# Minibinder variants against a gamma-butyrobetaine hydroxylase-like domain

The target was a gamma-butyrobetaine hydroxylase-like N-terminal domain-containing protein from Chloroflexota, or possibly one domain of it.

Target sequence: MSMTPQYSGNSAAPTQVDMTGTGVQITWDNGQVCTYPYRYLRLQCACAACVEEMTGRAILNVAQVPDDIIAADHLMVGKYAIQFLWTDGHDSGIYPYEMLLKLAVKDDAVICDDQS

Its site comprised the strand segments Ala72 to Leu75 and Gln83 to Trp86, along with loop residues Asp68, Ile70, Thr87, Gly89 and Asp91. An 88-residue minibinder, which faced this surface with helices 3 and 4, served as the first lead.

Starting sequence: SPPREFVRTMREFKKLPIPDVVRRKLDEAIRIVQSSELSNREKDRALKTVIRQIMAEAQKQPRETRLRLYEIVKVIWRMARIFAALAQ

In silico complex, binder last:
Amino acid sequence: MSMTPQYSGNSAAPTQVDMTGTGVQITWDNGQVCTYPYRYLRLQCACAACVEEMTGRAILNVAQVPDDIIAADHLMVGKYAIQFLWTDGHDSGIYPYEMLLKLAVKDDAVICDDQS
Amino acid sequence: SPPREFVRTMREFKKLPIPDVVRRKLDEAIRIVQSSELSNREKDRALKTVIRQIMAEAQKQPRETRLRLYEIVKVIWRMARIFAALAQ
């Protein structure tokens, strides 16, 4: 059997979220385990402090996000998103599952493996 | 109870080798949690301000101290979430 699973942007939910040494590791109920590097994921934040709502223009200065940033903790938001506590003090970012799954498909920075 | 366990945990953290400014922020966190004047939403908001202040101090510290402060902040953040849930 050689199916290459395609993530559906809104059809999977996490069964586990781990803060690893290199990134946030999410085990999705679709059978994938994806690792989102910390600095990469921090830079994807779309909250009102990081992105201007009217224009979509980035407010967040990339140079101000430390190379060694991590997520110190996380919290599930309803049944649709994850909130992170970043070590730069930022905690207002909400990351929908749909967004996280799309990043896993589109960006080589996100490494996904099948559950063994 | 979660508030009593939080206060006990903060008092234990004050014994660790941490900056005096952070030790004072742990006292502030205790006062916030024990306040009879603040609503649950106000407690959530005030604890998040303490979190940001400790994180700012952590960036000035050597790695060992910085990691210790991250562990402390996680406990404060989780307490803030309890007040946020109670405010709903």
């Amino acid at each position: 059997m050689s199916m290459t699973p395609q993530y559906s942007g809104n059809s999977a939910a996490p069964t586990q979220v781990d803060m690893t040494g290199t990134g946030v590791q999410i085990t999705w109920d679709n059978g994938q385990v994806c690792t989102y590097p910390y600095r990469y994921l921090r830079l994807q934040c779309a909250c009102a402090a990081c992105v201007e709502e009217m224009t979509g223009r980035a407010i967040l200065n990339v140079a101000q996000v430390p190379d060694d940033i991590i997520a110190a903790d996380h919290l599930m938001v309803g049944k649709y998103a994850i909130q992170f506590l970043w070590t730069d003090g930022h905690d207002s970012g909400i990351y929908p599952y749909e967004m996280l799954l799309k990043l896993a498909v589109k960006d080589d920075a996100v490494i996904c493996d099948d559950q063994s | 109870s979660p508030p009593r366990e939080f206060v006990r945990t903060m008092r234990e953290f004050k014994k660790l080798p941490i900056p005096d400014v952070v030790r004072r922020k742990l006292d502030e966190a205790i006062r916030i949690v024990q306040s009879s004047e603040l609503s649950n939403r106000e407690k959530d908001r005030a604890l998040k301000t303490v979190i940001r202040q400790i994180m700012a101090e952590a960036q000035k510290q050597p790695r060992e101290t910085r990691l210790r402060l991250y562990e402390i902040v996680k406990v404060i953040w989780r307490m803030a979430r309890i007040f946020a849930a109670l405010a709903q």

Each design was an edit of the current lead, the best sequence up to that point. All structures and outcomes were computed predictions, and none was tested by experiment.

## 1. p.Met55Gln

The p.Met55Gln variant was predicted to engage the target far less strongly than the current lead did. Met55, on binder helix 3, had rested against the target's Leu85, Thr87 and Gly89, whereas glutamine yielded no reliable complex. The side chains are similar in length, so the polar amide was the likely problem.

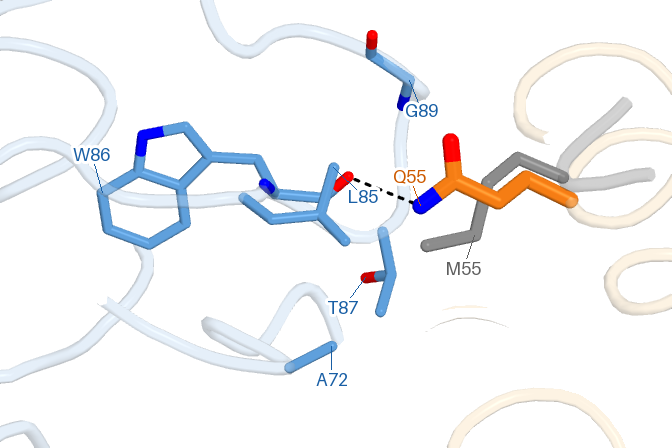
Binder edit p.Met55Gln, with the old side chain in gray, the new one in orange, and target residues including Leu85, Thr87 and Gly89 in blue. In every panel, a dashed line is a polar contact in that particular model; only those that persist from model to model count as bonds in the text.

## 2. p.Trp77Ser

Introduced into the binder, p.Trp77Ser severely compromised predicted affinity. Trp77, on helix 4, had lain across target residues Asp73 to Leu75 and Gln83 to Leu85 while hydrogen bonding to Asp91. With serine, which was presumably too small to cover these strands, the binder could not be placed with confidence.

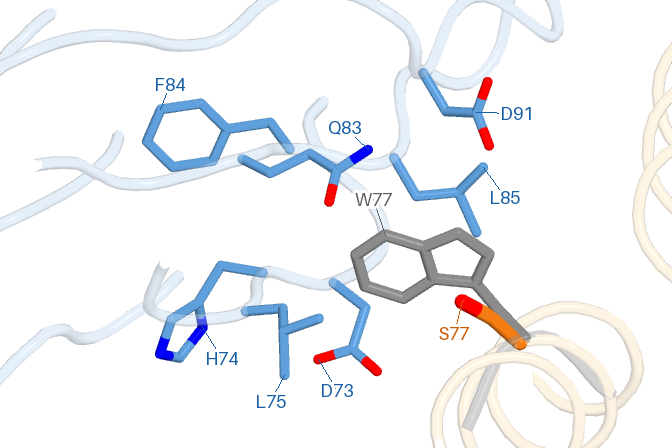
The p.Trp77Ser variant laid onto the earlier design's pose, near target Leu75, Leu85 and Asp91.

## 3. p.Trp77Tyr

Against the target, the p.Trp77Tyr variant performed far worse in prediction than the current lead. No dependable arrangement replaced tryptophan's strand packing and bond to target Asp91. Tyrosine is also aromatic and can donate a hydrogen bond, which suggested that the size and geometry of tryptophan's indole ring mattered.

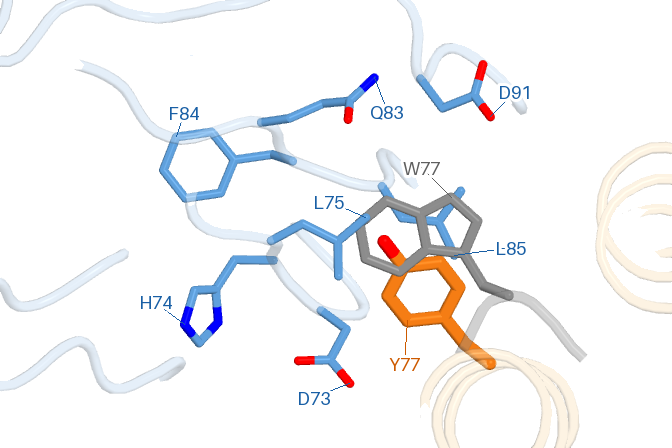
Binder edit p.Trp77Tyr among target Leu75, Phe84, Leu85 and Asp91.

## 4. p.Tyr70Ser

With p.Tyr70Ser, the binder was expected to engage far more weakly than the current lead. Tyr70, on helix 4, had leaned on target loop residues Ile70 and Thr87. Serine probably could not reach them, and the binder's position became uncertain.

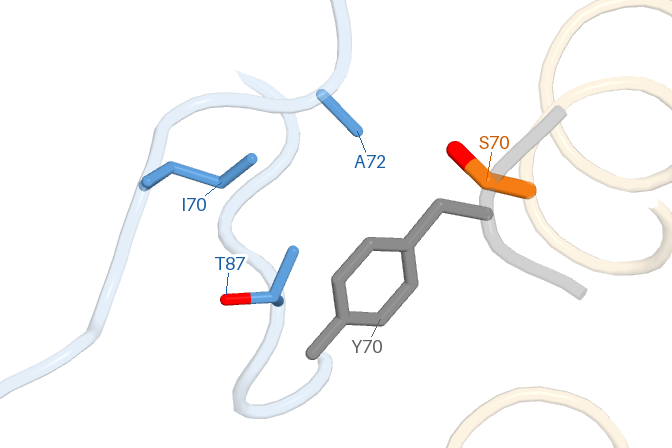
Binder edit p.Tyr70Ser beside target Ile70, Ala72 and Thr87.

## 5. p.Lys48Met

The p.Lys48Met edit greatly improved predicted affinity and was carried forward. Lys48, on helix 3, had only grazed target Asp91 despite their opposite charges, whereas methionine packed against it. Elsewhere, binder Arg52 gained packing and a backbone hydrogen bond with target Gly89, and binder Arg81 formed a salt bridge with Asp91. Removing a nearby positive charge may have let these arginines settle, so much of the benefit could have been indirect.

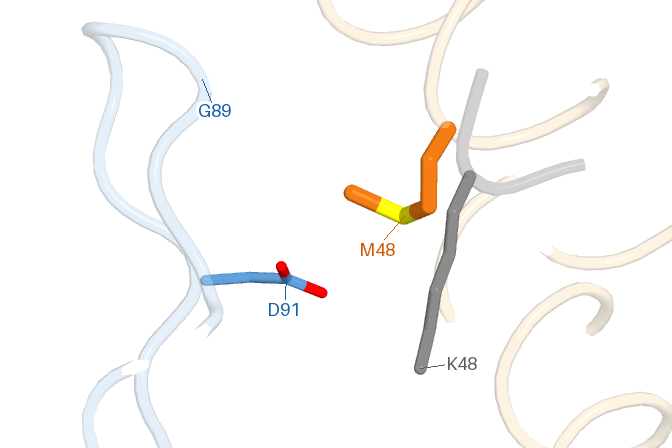
Binder edit p.Lys48Met near target Gly89 and Asp91.

## 6. p.Lys74Asn

The modelled p.Lys74Asn variant performed far worse than the current lead, which now carried Met48. Lys74, on helix 4, had run alongside target Ala72 and Asp73. Asparagine gave no trustworthy complex, perhaps because it lacked both the reach and the positive charge to complement the aspartate.

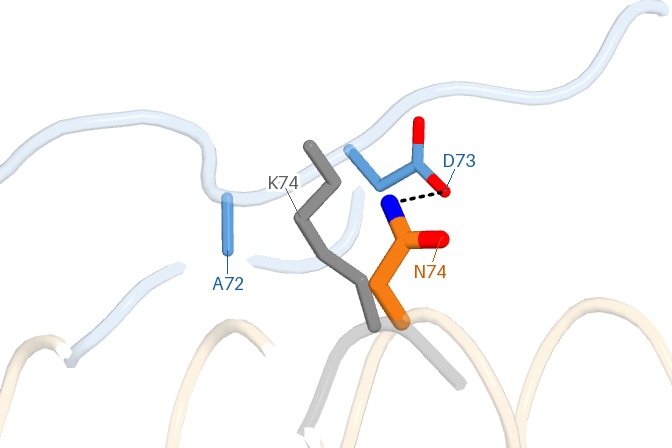
Binder edit p.Lys74Asn opposite target Ala72 and Asp73.

## 7. p.Tyr70Thr

The p.Tyr70Thr variant was computed to engage the target less strongly than the current lead did. Tyrosine's packing against target Ile70 and Thr87 gave way to a glancing contact with Ala72. As with serine, a hydroxyl on a short side chain seemed a poor substitute for a ring that reached the loops.

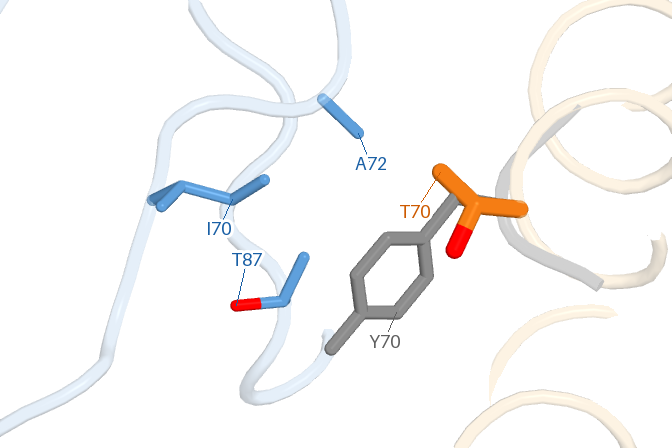
Binder edit p.Tyr70Thr with target Ile70, Ala72 and Thr87.

## 8. p.Lys74His

Introducing p.Lys74His compromised predicted affinity. Histidine lost lysine's contact with target Ala72 but stayed against Asp73 and hydrogen bonded to it, while binder Ile51 gained packing with target Leu85. These additions did not compensate, possibly because a mostly neutral histidine attracts an aspartate less than lysine does.

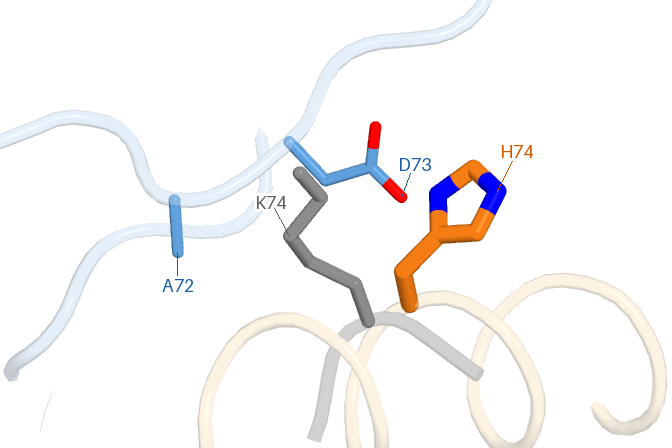
Binder edit p.Lys74His beside target Ala72 and Asp73.

## 9. p.Trp77Arg

The p.Trp77Arg variant was predicted to perform far worse than the current lead. Where tryptophan had covered the target's strands and bonded to its Asp91, arginine produced no convincing fit. Arginine can pair with an aspartate, but its flexible, charged chain apparently could not replace a broad, rigid ring.

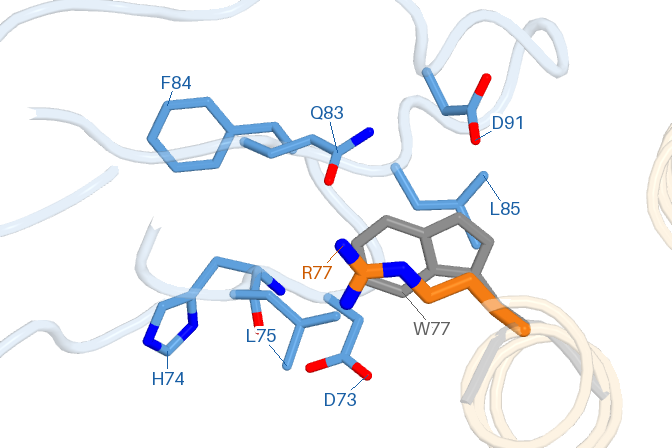
The p.Trp77Arg variant laid onto the earlier design's pose, with target Asp73, Leu85 and Asp91.

## 10. p.Lys74Tyr

Carrying p.Lys74Tyr, the binder was expected to engage much less strongly than the current lead. Lysine had fitted against target Ala72 and Asp73, but tyrosine left the binding arrangement unresolved. Loss of charge may have been compounded by a ring too bulky for this position.

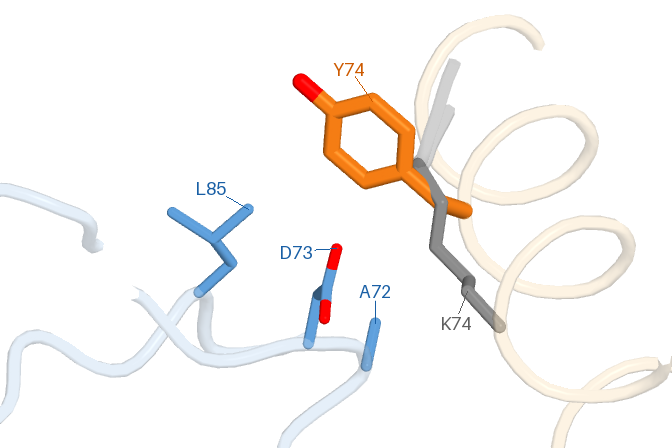
Binder edit p.Lys74Tyr near target Ala72, Asp73 and Leu85.

## 11. p.Trp77Lys

The p.Trp77Lys edit sharply reduced predicted affinity. No reliable complex emerged, so lysine's contacts could not be read. Its slender, charged side chain was probably ill suited to the surface around target Leu75 and Leu85 that tryptophan had covered.

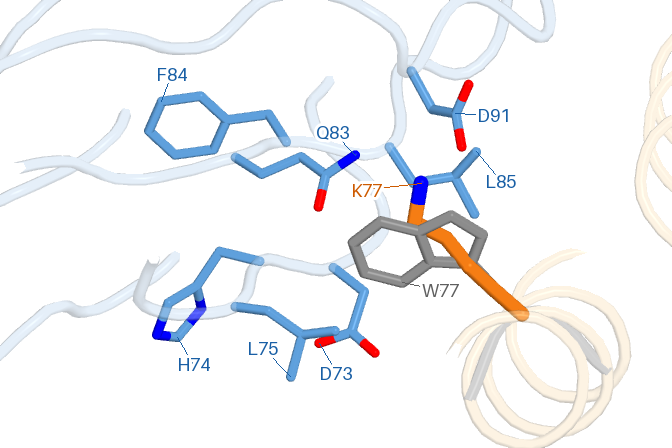
The p.Trp77Lys variant superimposed on the earlier design's pose, near target Leu75, Leu85 and Asp91.

## 12. p.Gln59Tyr

In prediction, the p.Gln59Tyr variant performed about on par with the current lead, and the edit was not kept. Gln59, on helix 3, had hydrogen bonded to the backbone of target Thr87 in the starting design but only brushed that residue in the current lead. Tyrosine packed against target Pro66 instead, and binder Arg66 gained a salt bridge with target Asp68. The contacts did not explain why these gains brought no clear advantage.

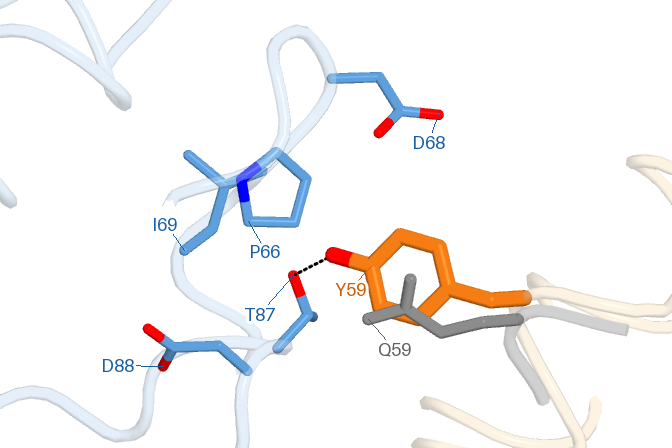
Binder edit p.Gln59Tyr with target Pro66, Asp68 and Thr87.

## 13. p.Arg78Tyr

The p.Arg78Tyr variant was predicted to hold the target less strongly than the current lead did. Arg78, on helix 4, had formed a salt bridge with target Asp73, hydrogen bonded to the His74 backbone and packed against Leu75. Tyrosine merely skimmed Leu75, and binder Arg52 lost its bond to target Gly89. The missing polar interactions probably accounted for the decline.

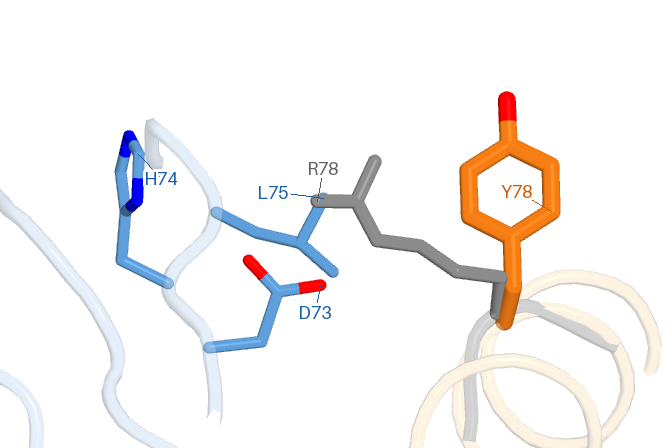
Binder edit p.Arg78Tyr alongside target Asp73, His74 and Leu75.

## 14. p.Trp77His

Placed in the binder, p.Trp77His gave a much lower computed affinity. Tryptophan's strand contacts and bond to target Asp91 were succeeded by no well-defined interface. Histidine offers a ring nitrogen for hydrogen bonding, but it probably had too little surface to span the strands.

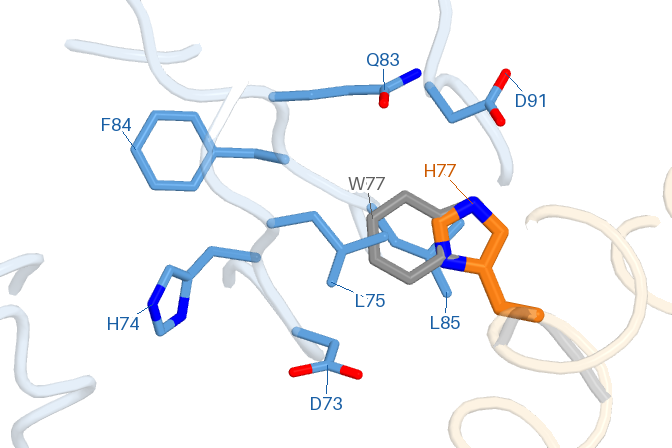
The p.Trp77His variant laid onto the earlier design's pose, among target Leu75, Leu85 and Asp91.

## 15. p.Met48His

Against the target, the modelled p.Met48His variant fared worse than the current lead. Histidine hydrogen bonded to target Asp91 where methionine had packed. However, binder Arg52 lost its bond to target Gly89, and binder Arg81 its salt bridge with Asp91. Both had also been absent with Lys48, supporting the idea that methionine helped through its neighbours.

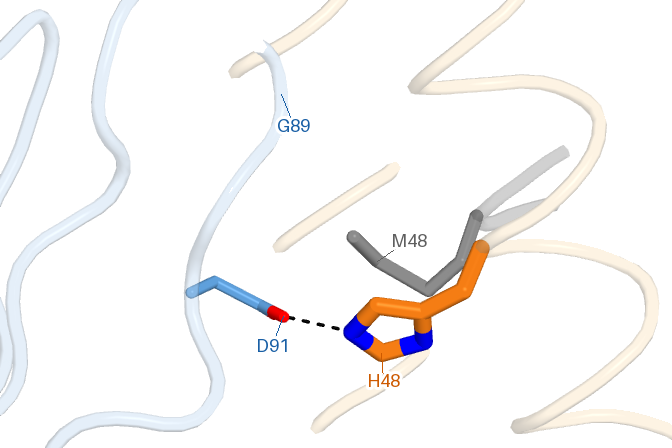
Binder edit p.Met48His beside target Gly89 and Asp91.

## 16. p.Arg81Tyr

The p.Arg81Tyr variant was expected to engage the target more weakly than the current lead. Arg81, on helix 4, had combined packing against target Leu75 with a salt bridge to Asp91. Tyrosine preserved only the packing, which pointed to the charge pair as the important loss.

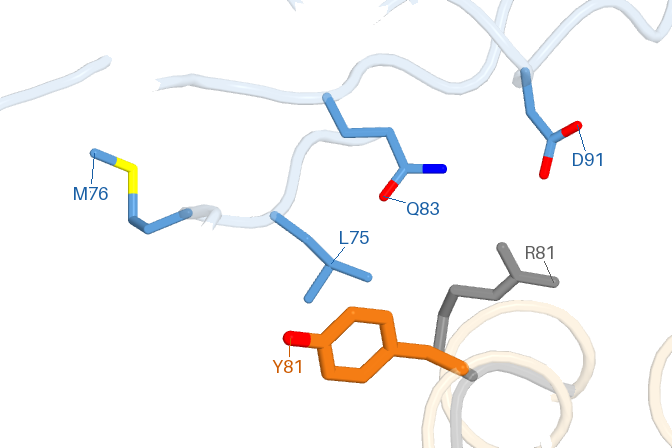
Binder edit p.Arg81Tyr near target Leu75, Gln83 and Asp91.

## 17. p.Lys74Met

With p.Lys74Met, predicted affinity was heavily compromised. Methionine still lay against target Asp73, though it no longer met Ala72. Because it roughly matches lysine's shape without the charge, this result strengthened the inference that position 74 needed a positive group near the aspartate.

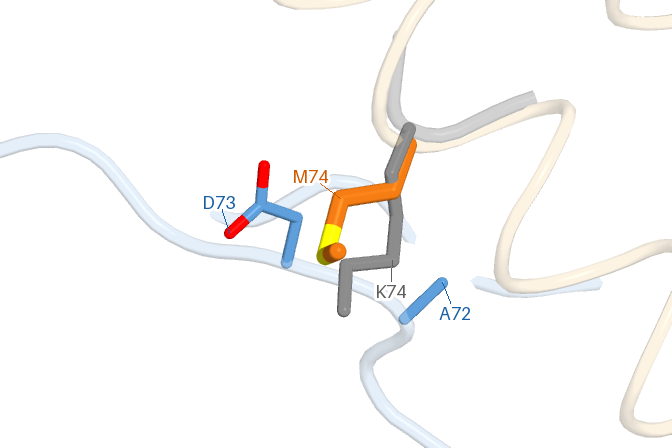
Binder edit p.Lys74Met facing target Ala72 and Asp73.

## 18. p.Met55Phe

The p.Met55Phe variant was predicted to perform better than the current lead and took its place, retaining Met48. In the outgoing lead, Met55 had contacted target Leu85 and Thr87. Phenylalanine kept those contacts and extended to Ala72, Trp86 and Gly89. Taken with the glutamine result, this suggested that the patch rewarded broad nonpolar coverage.

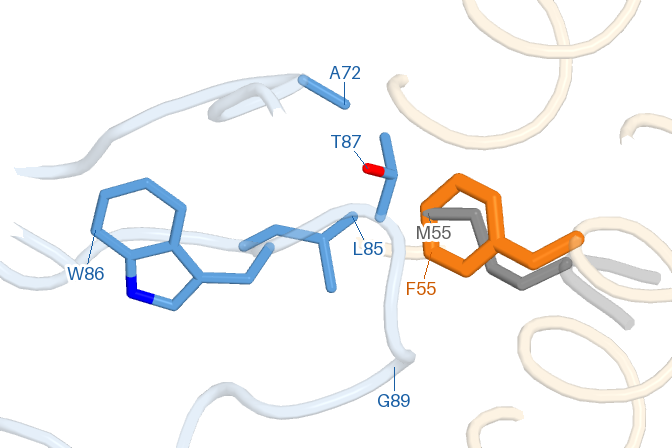
Binder edit p.Met55Phe with target Ala72, Leu85, Trp86, Thr87 and Gly89.

## 19. p.Arg81Lys

The p.Arg81Lys variant was computed to engage the target more strongly than the current lead did, and the edit was kept. Like arginine, lysine packed against target Leu75 and formed a salt bridge with Asp91. That was consistent with a need for positive charge, but the unchanged contacts did not explain lysine's advantage.

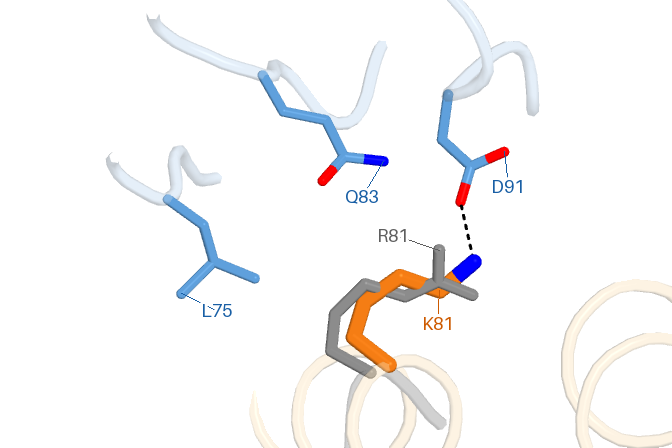
Binder edit p.Arg81Lys beside target Leu75, Gln83 and Asp91.

## What this target wants from a binder

The best design overall combined p.Lys48Met, p.Met55Phe and p.Arg81Lys. It ranked far above the starting design in prediction, and its interface was modelled with confidence.

Final sequence: SPPREFVRTMREFKKLPIPDVVRRKLDEAIRIVQSSELSNREKDRALMTVIRQIFAEAQKQPRETRLRLYEIVKVIWRMAKIFAALAQ

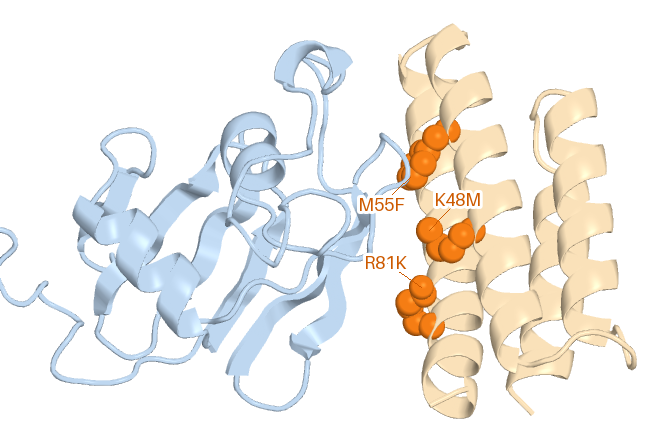
The whole final complex, with the target in pale blue, the binder in pale orange, and side chains that differ from the start as orange spheres.

On binder helix 4, the predictions favored tryptophan at position 77, covering the target's strands and hydrogen bonding to Asp91. They also favored tyrosine at 70, large enough to reach target Ile70 and Thr87. Around these rings, they preferred positive side chains facing the target's aspartates: Lys74 and Arg78 toward Asp73, and Lys81, ahead of arginine, toward Asp91.

On helix 3, the predictions favored nonpolar side chains at 48 and 55. Phenylalanine at 55 spread over the patch around target Leu85 and Thr87. Methionine at 48 lay against target Asp91 and appeared to help binder Arg52 bond to the target's Gly89 backbone. Position 59 accepted glutamine or tyrosine about equally.

The predictions argued against replacing binder Trp77, shrinking Tyr70, making position 48 or 55 polar, or removing the positive charge at 74, 78 or 81. They also cautioned against judging an edit by a new hydrogen bond alone, since histidine made one at both 48 and 74 and still ranked below the current lead.